User: The target is Ferredoxin III from Pseudomonadota.

Target sequence: MQTQTRDGRAWTPDYLLAIDARVCIGCGRCYKVCGRGVMTLMGVTDEDELVDPDEDDIERKVMALVDAGACIGCGACARVCPTNCQRHGAA

Starting minibinder sequence: GELVELLADIFADPNYPYEVLQEIGQNFVKNTLEDDDDSDDAVAEAEAAVKVAQELLPADVAEAIKATYEKVKG

Computed backbone of the complex, before any changes:
């Protein structure tokens, strides 16, 4: 839990729990507002496997949740996401 | 653009502590410039983020975000 709201109330975190790779478009907006290494760009193969984005045989790129424990629950990633591919909640 | 407008909505939300907003702003400018480090569009987007921070956040918070922008930009 980070701190308090501006008026001294307990701040309630809303942690990133999942990114639906079939819905995500790989735009990187969530990465731009996070910075804690919670998600990163990955490649998706034609068999729906997540691989390094530099692999030769990827069909598309998506954001993937790679370090959920680094999340502080600010919810900024959900607010910038254009596709509603993310699920948030209490950890 | 649309992303900076979404960022401004986040900065204006009274439920965020300022230290969280400072981190969000600092990471936004850092990641935007790292995404394409010599793009005029990336620099313009990061500058727009600094300007909305200056409009919406306390001076010390906005200055920390601006300082990160200047450090990363070079």
């Amino acid at each position: 839990m980070q701190t308090q709201t501006r008026d001294g109330r307990a701040w309630t975190p809303d942690y990133l729990l999942a990114i639906d790779a079939r819905v995500c478009i790989g735009c990187g907006r969530c990465y731009k507002v996070c910075g804690r290494g919670v998600m990163t760009l990955m490649g998706v193969t034609d068999e729906d496997e997540l691989v390094d984005p530099d692999e030769d045989d990827i069909e598309r790129k998506v954001m993937a949740l790679v370090d959920a424990g680094a999340c502080i629950g600010c919810g900024a990633c959900a607010r910038v996401c254009p596709t509603n591919c993310q699920r948030h909640g209490a950890a | 653009g649309e992303l900076v407008e979404l960022l401004a909505d986040i900065f204006a939300d009274p439920n965020y502590p300022y230290e969280v907003l400072q981190e969000i702003g600092q990471n936004f400018v850092k990641n935007t410039l790292e995404d394409d480090d010599d793009s005029d569009d990336a620099v313009a987007e990061a500058e727009a983020a600094v300007k909305v921070a200056q409009e919406l956040l306390p001076a010390d918070v906005a200055e920390a975000i601006k300082a990160t922008y200047e450090k990363v930009k070079g």

Model: Every structure and binding outcome discussed here is a computational prediction, not a measurement.

User: Binder Y16 lies against target C74 and hydrogen bonds to its backbone, with a backbone hydrogen bond to target R6 as well. Binder L57 only grazes R6. Is complex formation favoured or disfavoured by Y16M+L57M?

Model: Neither; predicted formation is essentially unaffected, so the starting design remains the parent. M16 still touches target C74 but makes neither hydrogen bond, and M57 has no lasting contact. The tyrosine's bonds appear dispensable here.

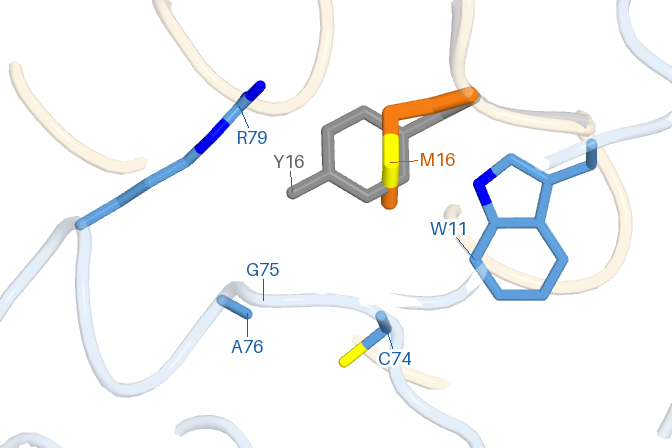
Y16M near target W11, C74 and R79, with the old side chain in gray, the new one in orange and target residues in blue. Here and below, any dashes link polar atoms that lie close in one sampled model; only those that persist from model to model count as bonds in the text.

User: Binder E19, in helix 2, touches and hydrogen bonds to target Q2. Is E19D something I'd regret ordering, binding-wise?

Model: Not really; predicted binding is about the same. The shorter aspartate reaches target Q2 without the hydrogen bond, and binder N27 loses its bond to the backbone of target C34. Neither bond seems essential.

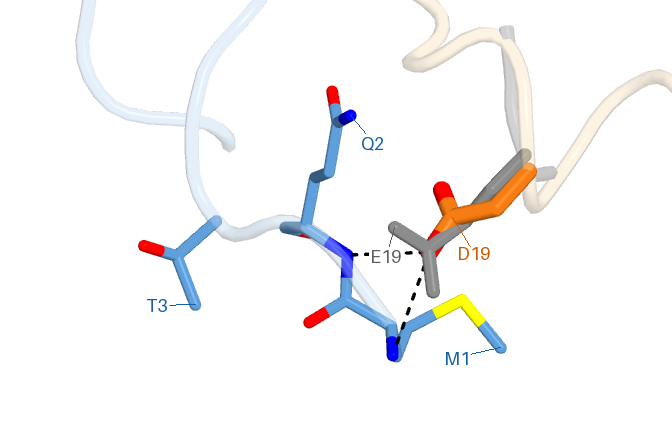
E19D beside target M1, Q2 and T3.

User: In helix 1, binder E2 forms a salt bridge with target R29, and binder L6 rests on target V80. Relative to the parent, is E2D+L6Y a tighter or a looser binder?

Model: Looser, by prediction. D2 keeps the salt bridge and Y6 still meets target V80. Binder E19 loses its bond to target Q2, but that loss is tolerated in earlier variants, so the contacts don't explain the decline.

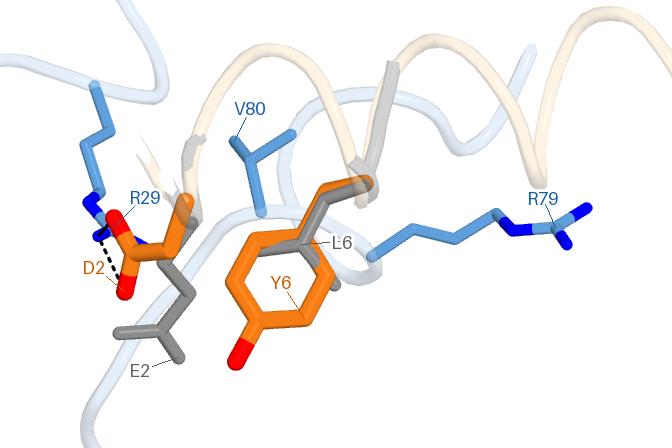
E2D+L6Y with target R29, R79 and V80.

User: Binder E19 and V20 both touch target Q2, and V20 also reaches target I72. Claim: E19P+V20M binds better than the parent. Agree or disagree?

Model: Disagree; it is predicted to be about equal. P19 hardly reaches target Q2, while M20 settles against target M1, W11 and C74. The new nonpolar contacts may simply offset those given up.

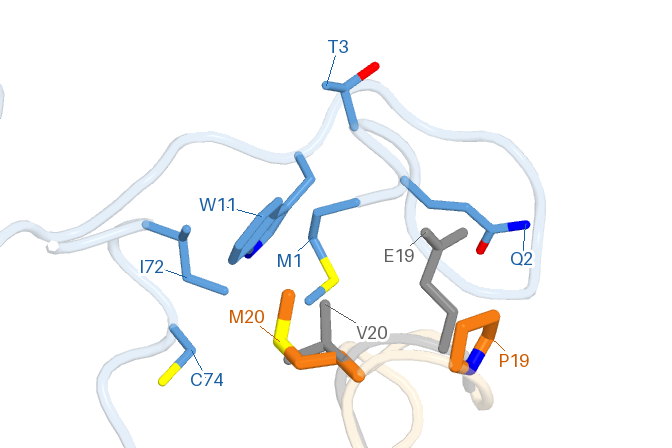
E19P+V20M among target M1, Q2, W11, I72 and C74.

User: E19Q+L57Y replaces the binder glutamate bonded to target Q2 and the leucine skimming target R6. Does it favour or disfavour complex formation?

Model: Formation is predicted to be disfavoured. Q19 touches target Q2 without a hydrogen bond, and Y57 finds no stable partner. Binder Y16 loses its bond to target R6, and binder F28 leaves target V33. Both losses also occur harmlessly in Y16M+L57M, so the cause is unclear.

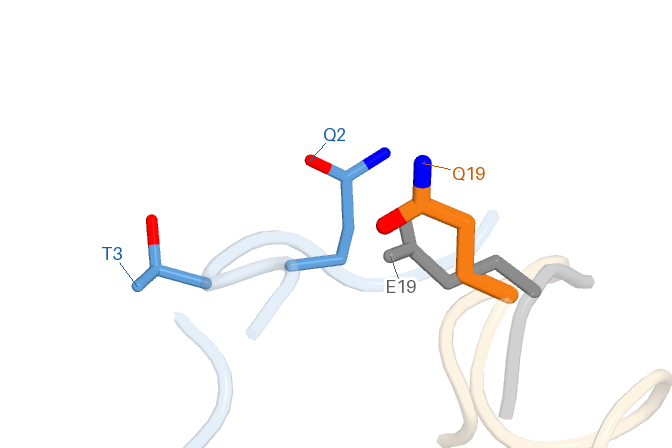
E19Q next to target Q2 and T3.

User: Binder L3 sits against target R29 and V80, and binder D13 forms a salt bridge with target R79. Would I regret ordering L3Y+D13N?

Model: Probably; predicted binding gets worse. Y3 keeps target R29 but trades V80 for K32, and neutral N13 replaces the salt bridge with a backbone hydrogen bond to target R6. Among other shifts, binder F28 loses its backbone bond to target K32. Either a poorly fitting ring or the missing charge could be responsible.

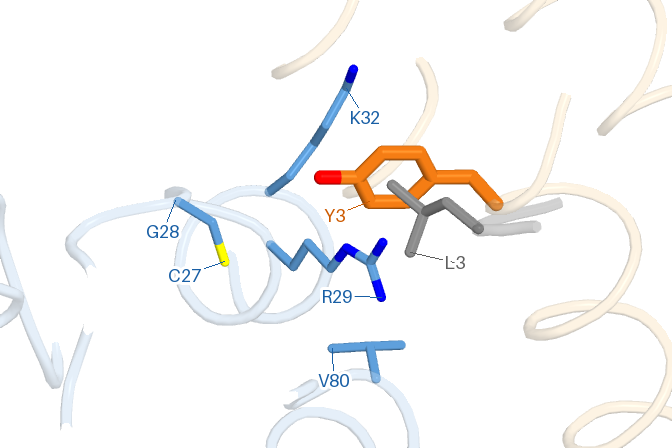
L3Y with target R29, K32 and V80.

User: Binder V29, in helix 2, and A59, in helix 4, have no persistent contact with the target. Is V29I+A59P tighter or looser than the parent?

Model: Neither; predicted affinity roughly matches. The new residues also stay off the target, which probably explains the tolerance.

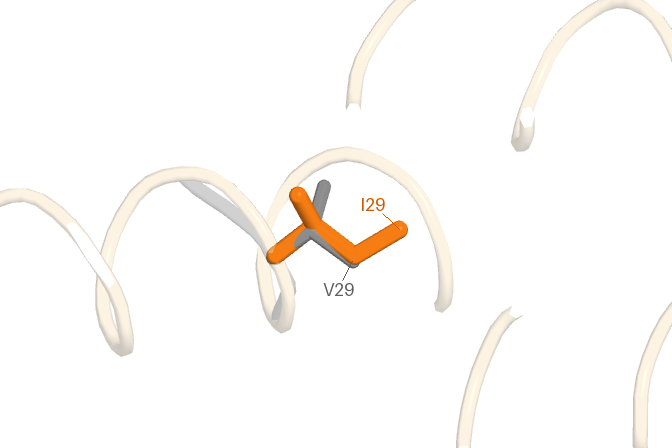
V29I, with no target residue near enough to draw.

User: Binder F11 makes a backbone hydrogen bond to target R6. Claim: F11L is a better binder than the parent. Agree or disagree?

Model: Disagree; the predictions put them about level. L11 keeps that bond, although binder Y16 loses its own to R6. A bond made through the main chain presumably has little need of an aromatic ring.

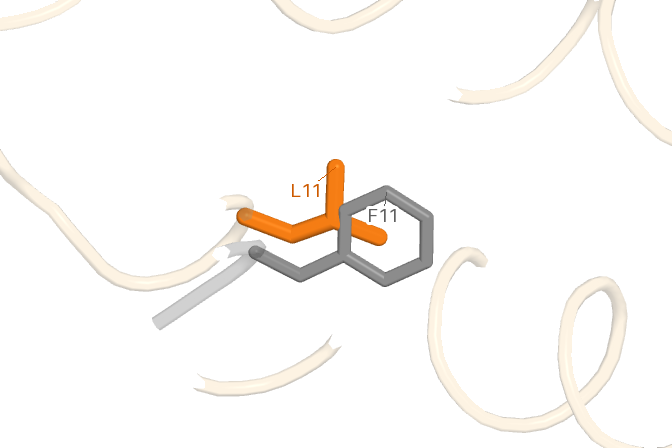
F11L, with no target residue close enough to be shown.

User: Binder I10 nestles against target A76 and R79, while binder L57 brushes target R6. Is complex formation favoured or disfavoured by I10A+L57A?

Model: Disfavoured, in the prediction. A10 retains target R79 but no longer reaches A76, A57 makes no lasting contact, and hydrogen bonds rearrange in the binder loop after helix 1. Lost nonpolar bulk at position 10 is a plausible cause, though this pair doesn't isolate it.

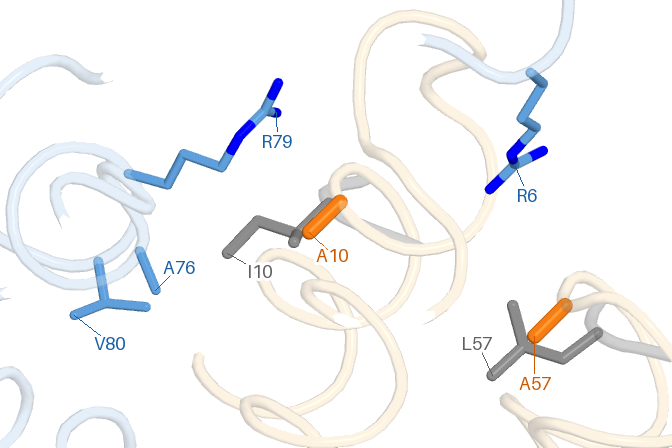
I10A+L57A with target R6, A76, R79 and V80.

User: What about L57M alone, changing the binder loop residue at the edge of target R6? Would I regret ordering it?

Model: Not really; expected binding is about unchanged. M57 doesn't engage the target, and binder N27's bond to target C34 and binder F28's contact with target V33 lapse at no evident cost. Position 57 looks peripheral.

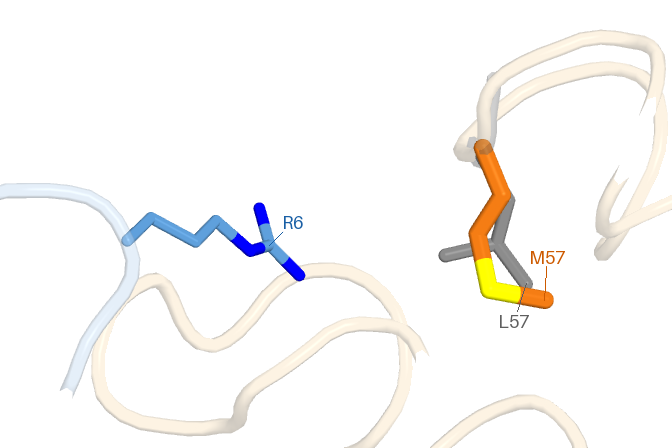
L57M near target R6.

User: Binder N15, in the loop after helix 1, hydrogen bonds to target R9. Is N15G tighter or looser than the parent?

Model: Neither; modelled affinity is similar. Glycine gives up that bond and only skims target T5 and W11, while binder P14 gains a backbone-to-backbone bond with target R6. A more flexible loop may compensate for the missing side chain.

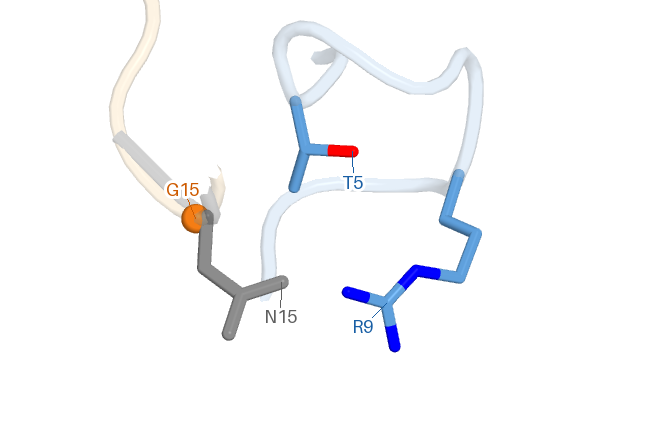
N15G beside target T5 and R9.

User: Binder I10 contacts target A76 and R79. Binder N27 lies along target C34 and G35, bonding to the C34 backbone. Claim: I10P+N27Q binds better than the parent. Agree or disagree?

Model: Disagree; it is predicted to bind worse. P10 scarcely meets target R6 and R79, and Q27 keeps only target G35. Binder F28 also loses its backbone bond to target K32, though binder D9 gains a salt bridge with target R79. Proline may distort helix 1 as well as uncover target A76, but the longer glutamine could share the blame.

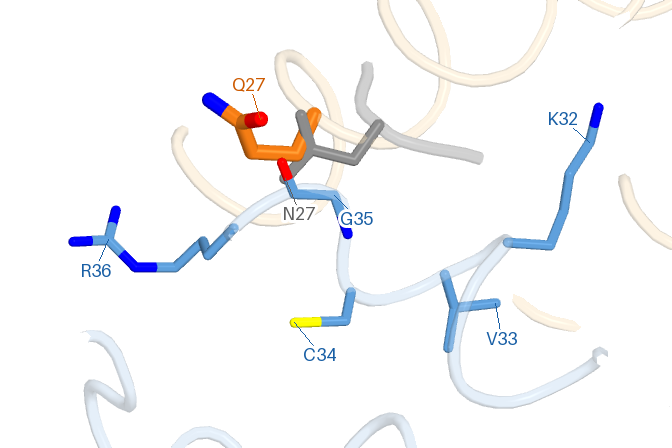
N27Q along target K32, V33, C34, G35 and R36.

User: In helix 2, binder E23 forms a salt bridge with target R36, and binder T32 lightly touches target K32. Is complex formation favoured or disfavoured by E23L+T32Q?

Model: Favoured, by prediction, and this variant becomes the parent. L23 lies against target M1 and I72, while Q32 still only grazes target K32. Binder L3 gains target K32 and V33, and binder V20 gains target C74, although binder N27 loses contacts. Covering a nonpolar patch may be worth more than a salt bridge that competes with water, but neither substitution is tested alone.

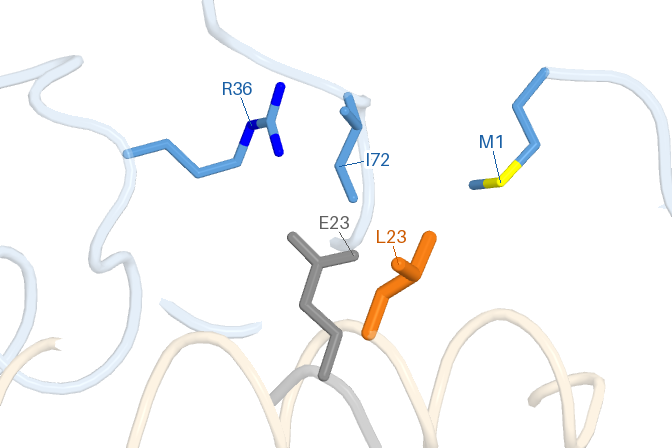
E23L with target M1, R36 and I72.

User: In this new parent, binder L6 rests on target V80 and binder Y18 on target R6. Is L6D+Y18L something I'd regret ordering?

Model: No, it improves predicted binding, and both substitutions join the parent. D6 stays against target V80 and adds a salt bridge with target R29, while L18 keeps target R6. Some contacts lapse, including binder I24 with target A76. The added charge pairing is a likely contributor, though L18 may also help.

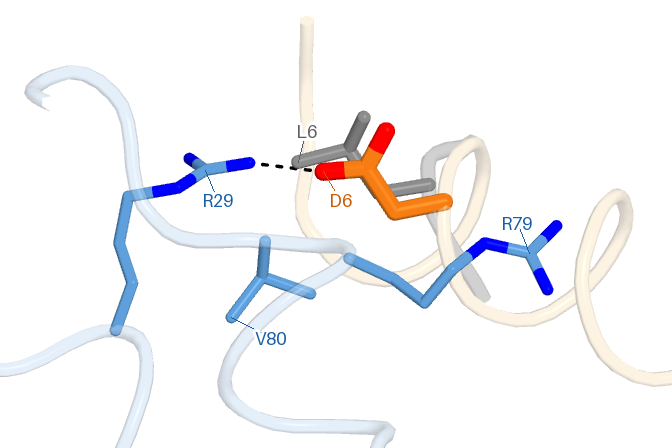
L6D with target R29, R79 and V80.

User: Binder Y16 still touches target C74 and hydrogen bonds to its backbone. Relative to the current parent, is Y16M tighter or looser?

Model: Tighter, in the prediction, so it is carried forward. M16 makes only glancing contact with target R6, W11, C74 and R79, but its neighbours gain: binder D13 leans on target R79, binder E19 hydrogen bonds to target T3, and binder V20 reaches target M1. Removing the rigid ring may let them settle. Y16M+L57M and L57M alone are both neutral in the starting design, so the benefit seems to depend on the substitutions adopted since.

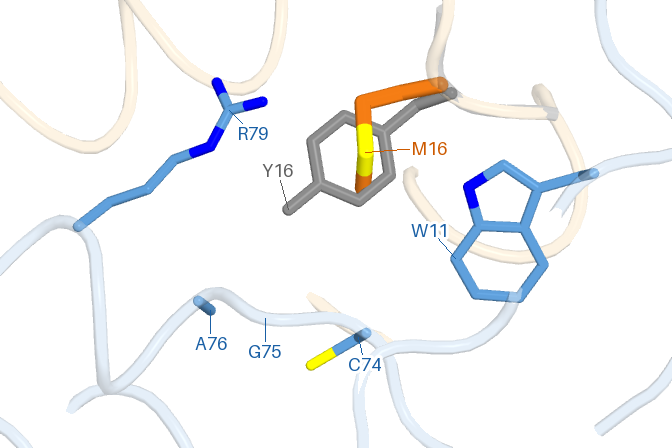
Y16M among target W11, C74, G75, A76 and R79.

User: Binder P17, just before helix 2, fits against target T3, Q4 and W11. Claim: P17L is a better binder than the parent. Agree or disagree?

Model: Disagree; predicted binding is far worse. The variant cannot be placed reliably on the target, so its contacts are unknown. Proline restricts the backbone and may hold this loop in a shape that suits the target's N-terminal segment.

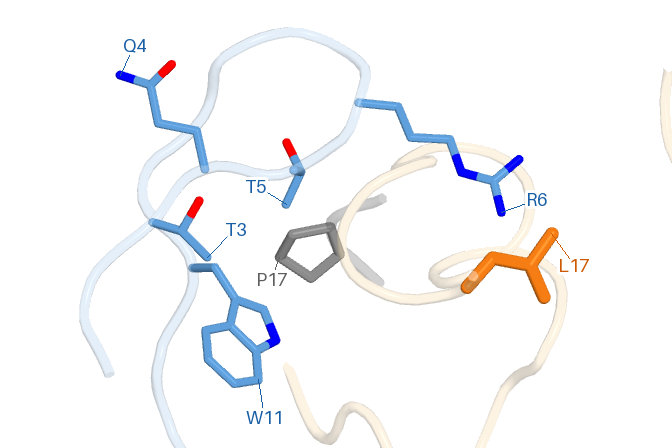
P17L laid onto the parent's pose, with target T3, Q4, T5, R6 and W11.

User: Binder I10 sits on target A76 and R79, and binder E19 now touches target M1 and bonds to target T3. Is complex formation favoured or disfavoured by I10L+E19D?

Model: Strongly disfavoured, according to the prediction. L10 keeps the same partners, but D19 trades target M1 and T3 for Q2. Binder P17 also slips off target T3, and binder D13 no longer leans on target R79. E19D alone is neutral in the starting design, so glutamate's reach may matter more in this parent, or leucine's different branching may fit poorly at position 10.

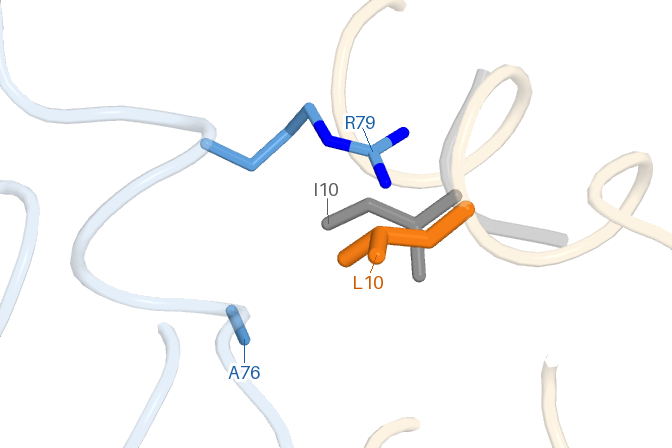
I10L against target A76 and R79.

User: Which design comes out best overall, and what does this target want from a binder?

Model: The best is L6D+Y16M+Y18L+E23L+T32Q, predicted to bind far better than the start, with a confidently modelled interface.

Final sequence: GELVEDLADIFADPNMPLEVLQLIGQNFVKNQLEDDDDSDDAVAEAEAAVKVAQELLPADVAEAIKATYEKVKG

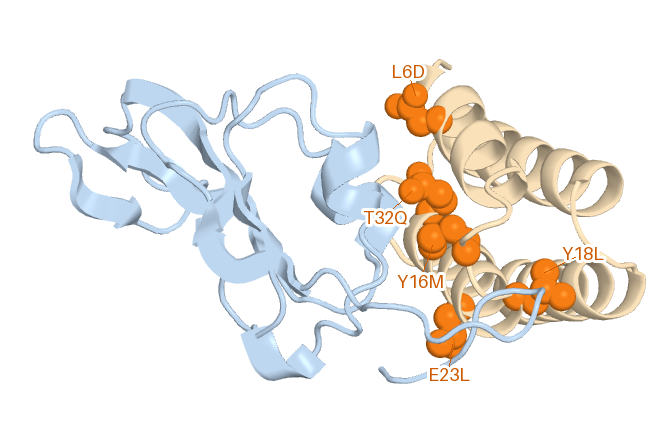
The whole final complex, with the target in pale blue, the binder in pale orange and side chains that differ from the start as orange spheres.

The predictions favour aliphatic side chains along the binder's first two helices: L3 against target V33 and V80, I10 against target A76 and R79, and V20, L23 and I24 across target M1, W11, I72, C74 and A76. Further along helix 2, aromatic F28 covers target K32 and V33, while the amides N31 and Q32 hydrogen bond to the target backbone around K32.

They also favour acidic residues at binder positions 6 and 13, paired with target R29 and R79, whereas the salt bridge to target R36 is expendable. Around the binder's first loop they favour proline at 17 and, with the other substitutions present, methionine at 16, with E19 reaching target T3.

Binder positions 11, 15, 29 and 59 tolerate the substitutions tried in the starting design, without predicted gain. The clearest thing to avoid is P17L. Replacing binder I10, putting tyrosine at 3 or 6, neutralising D13 and lengthening N27 also accompany weaker predicted binding, as does E19Q+L57Y, but each of those warnings rests on paired substitutions.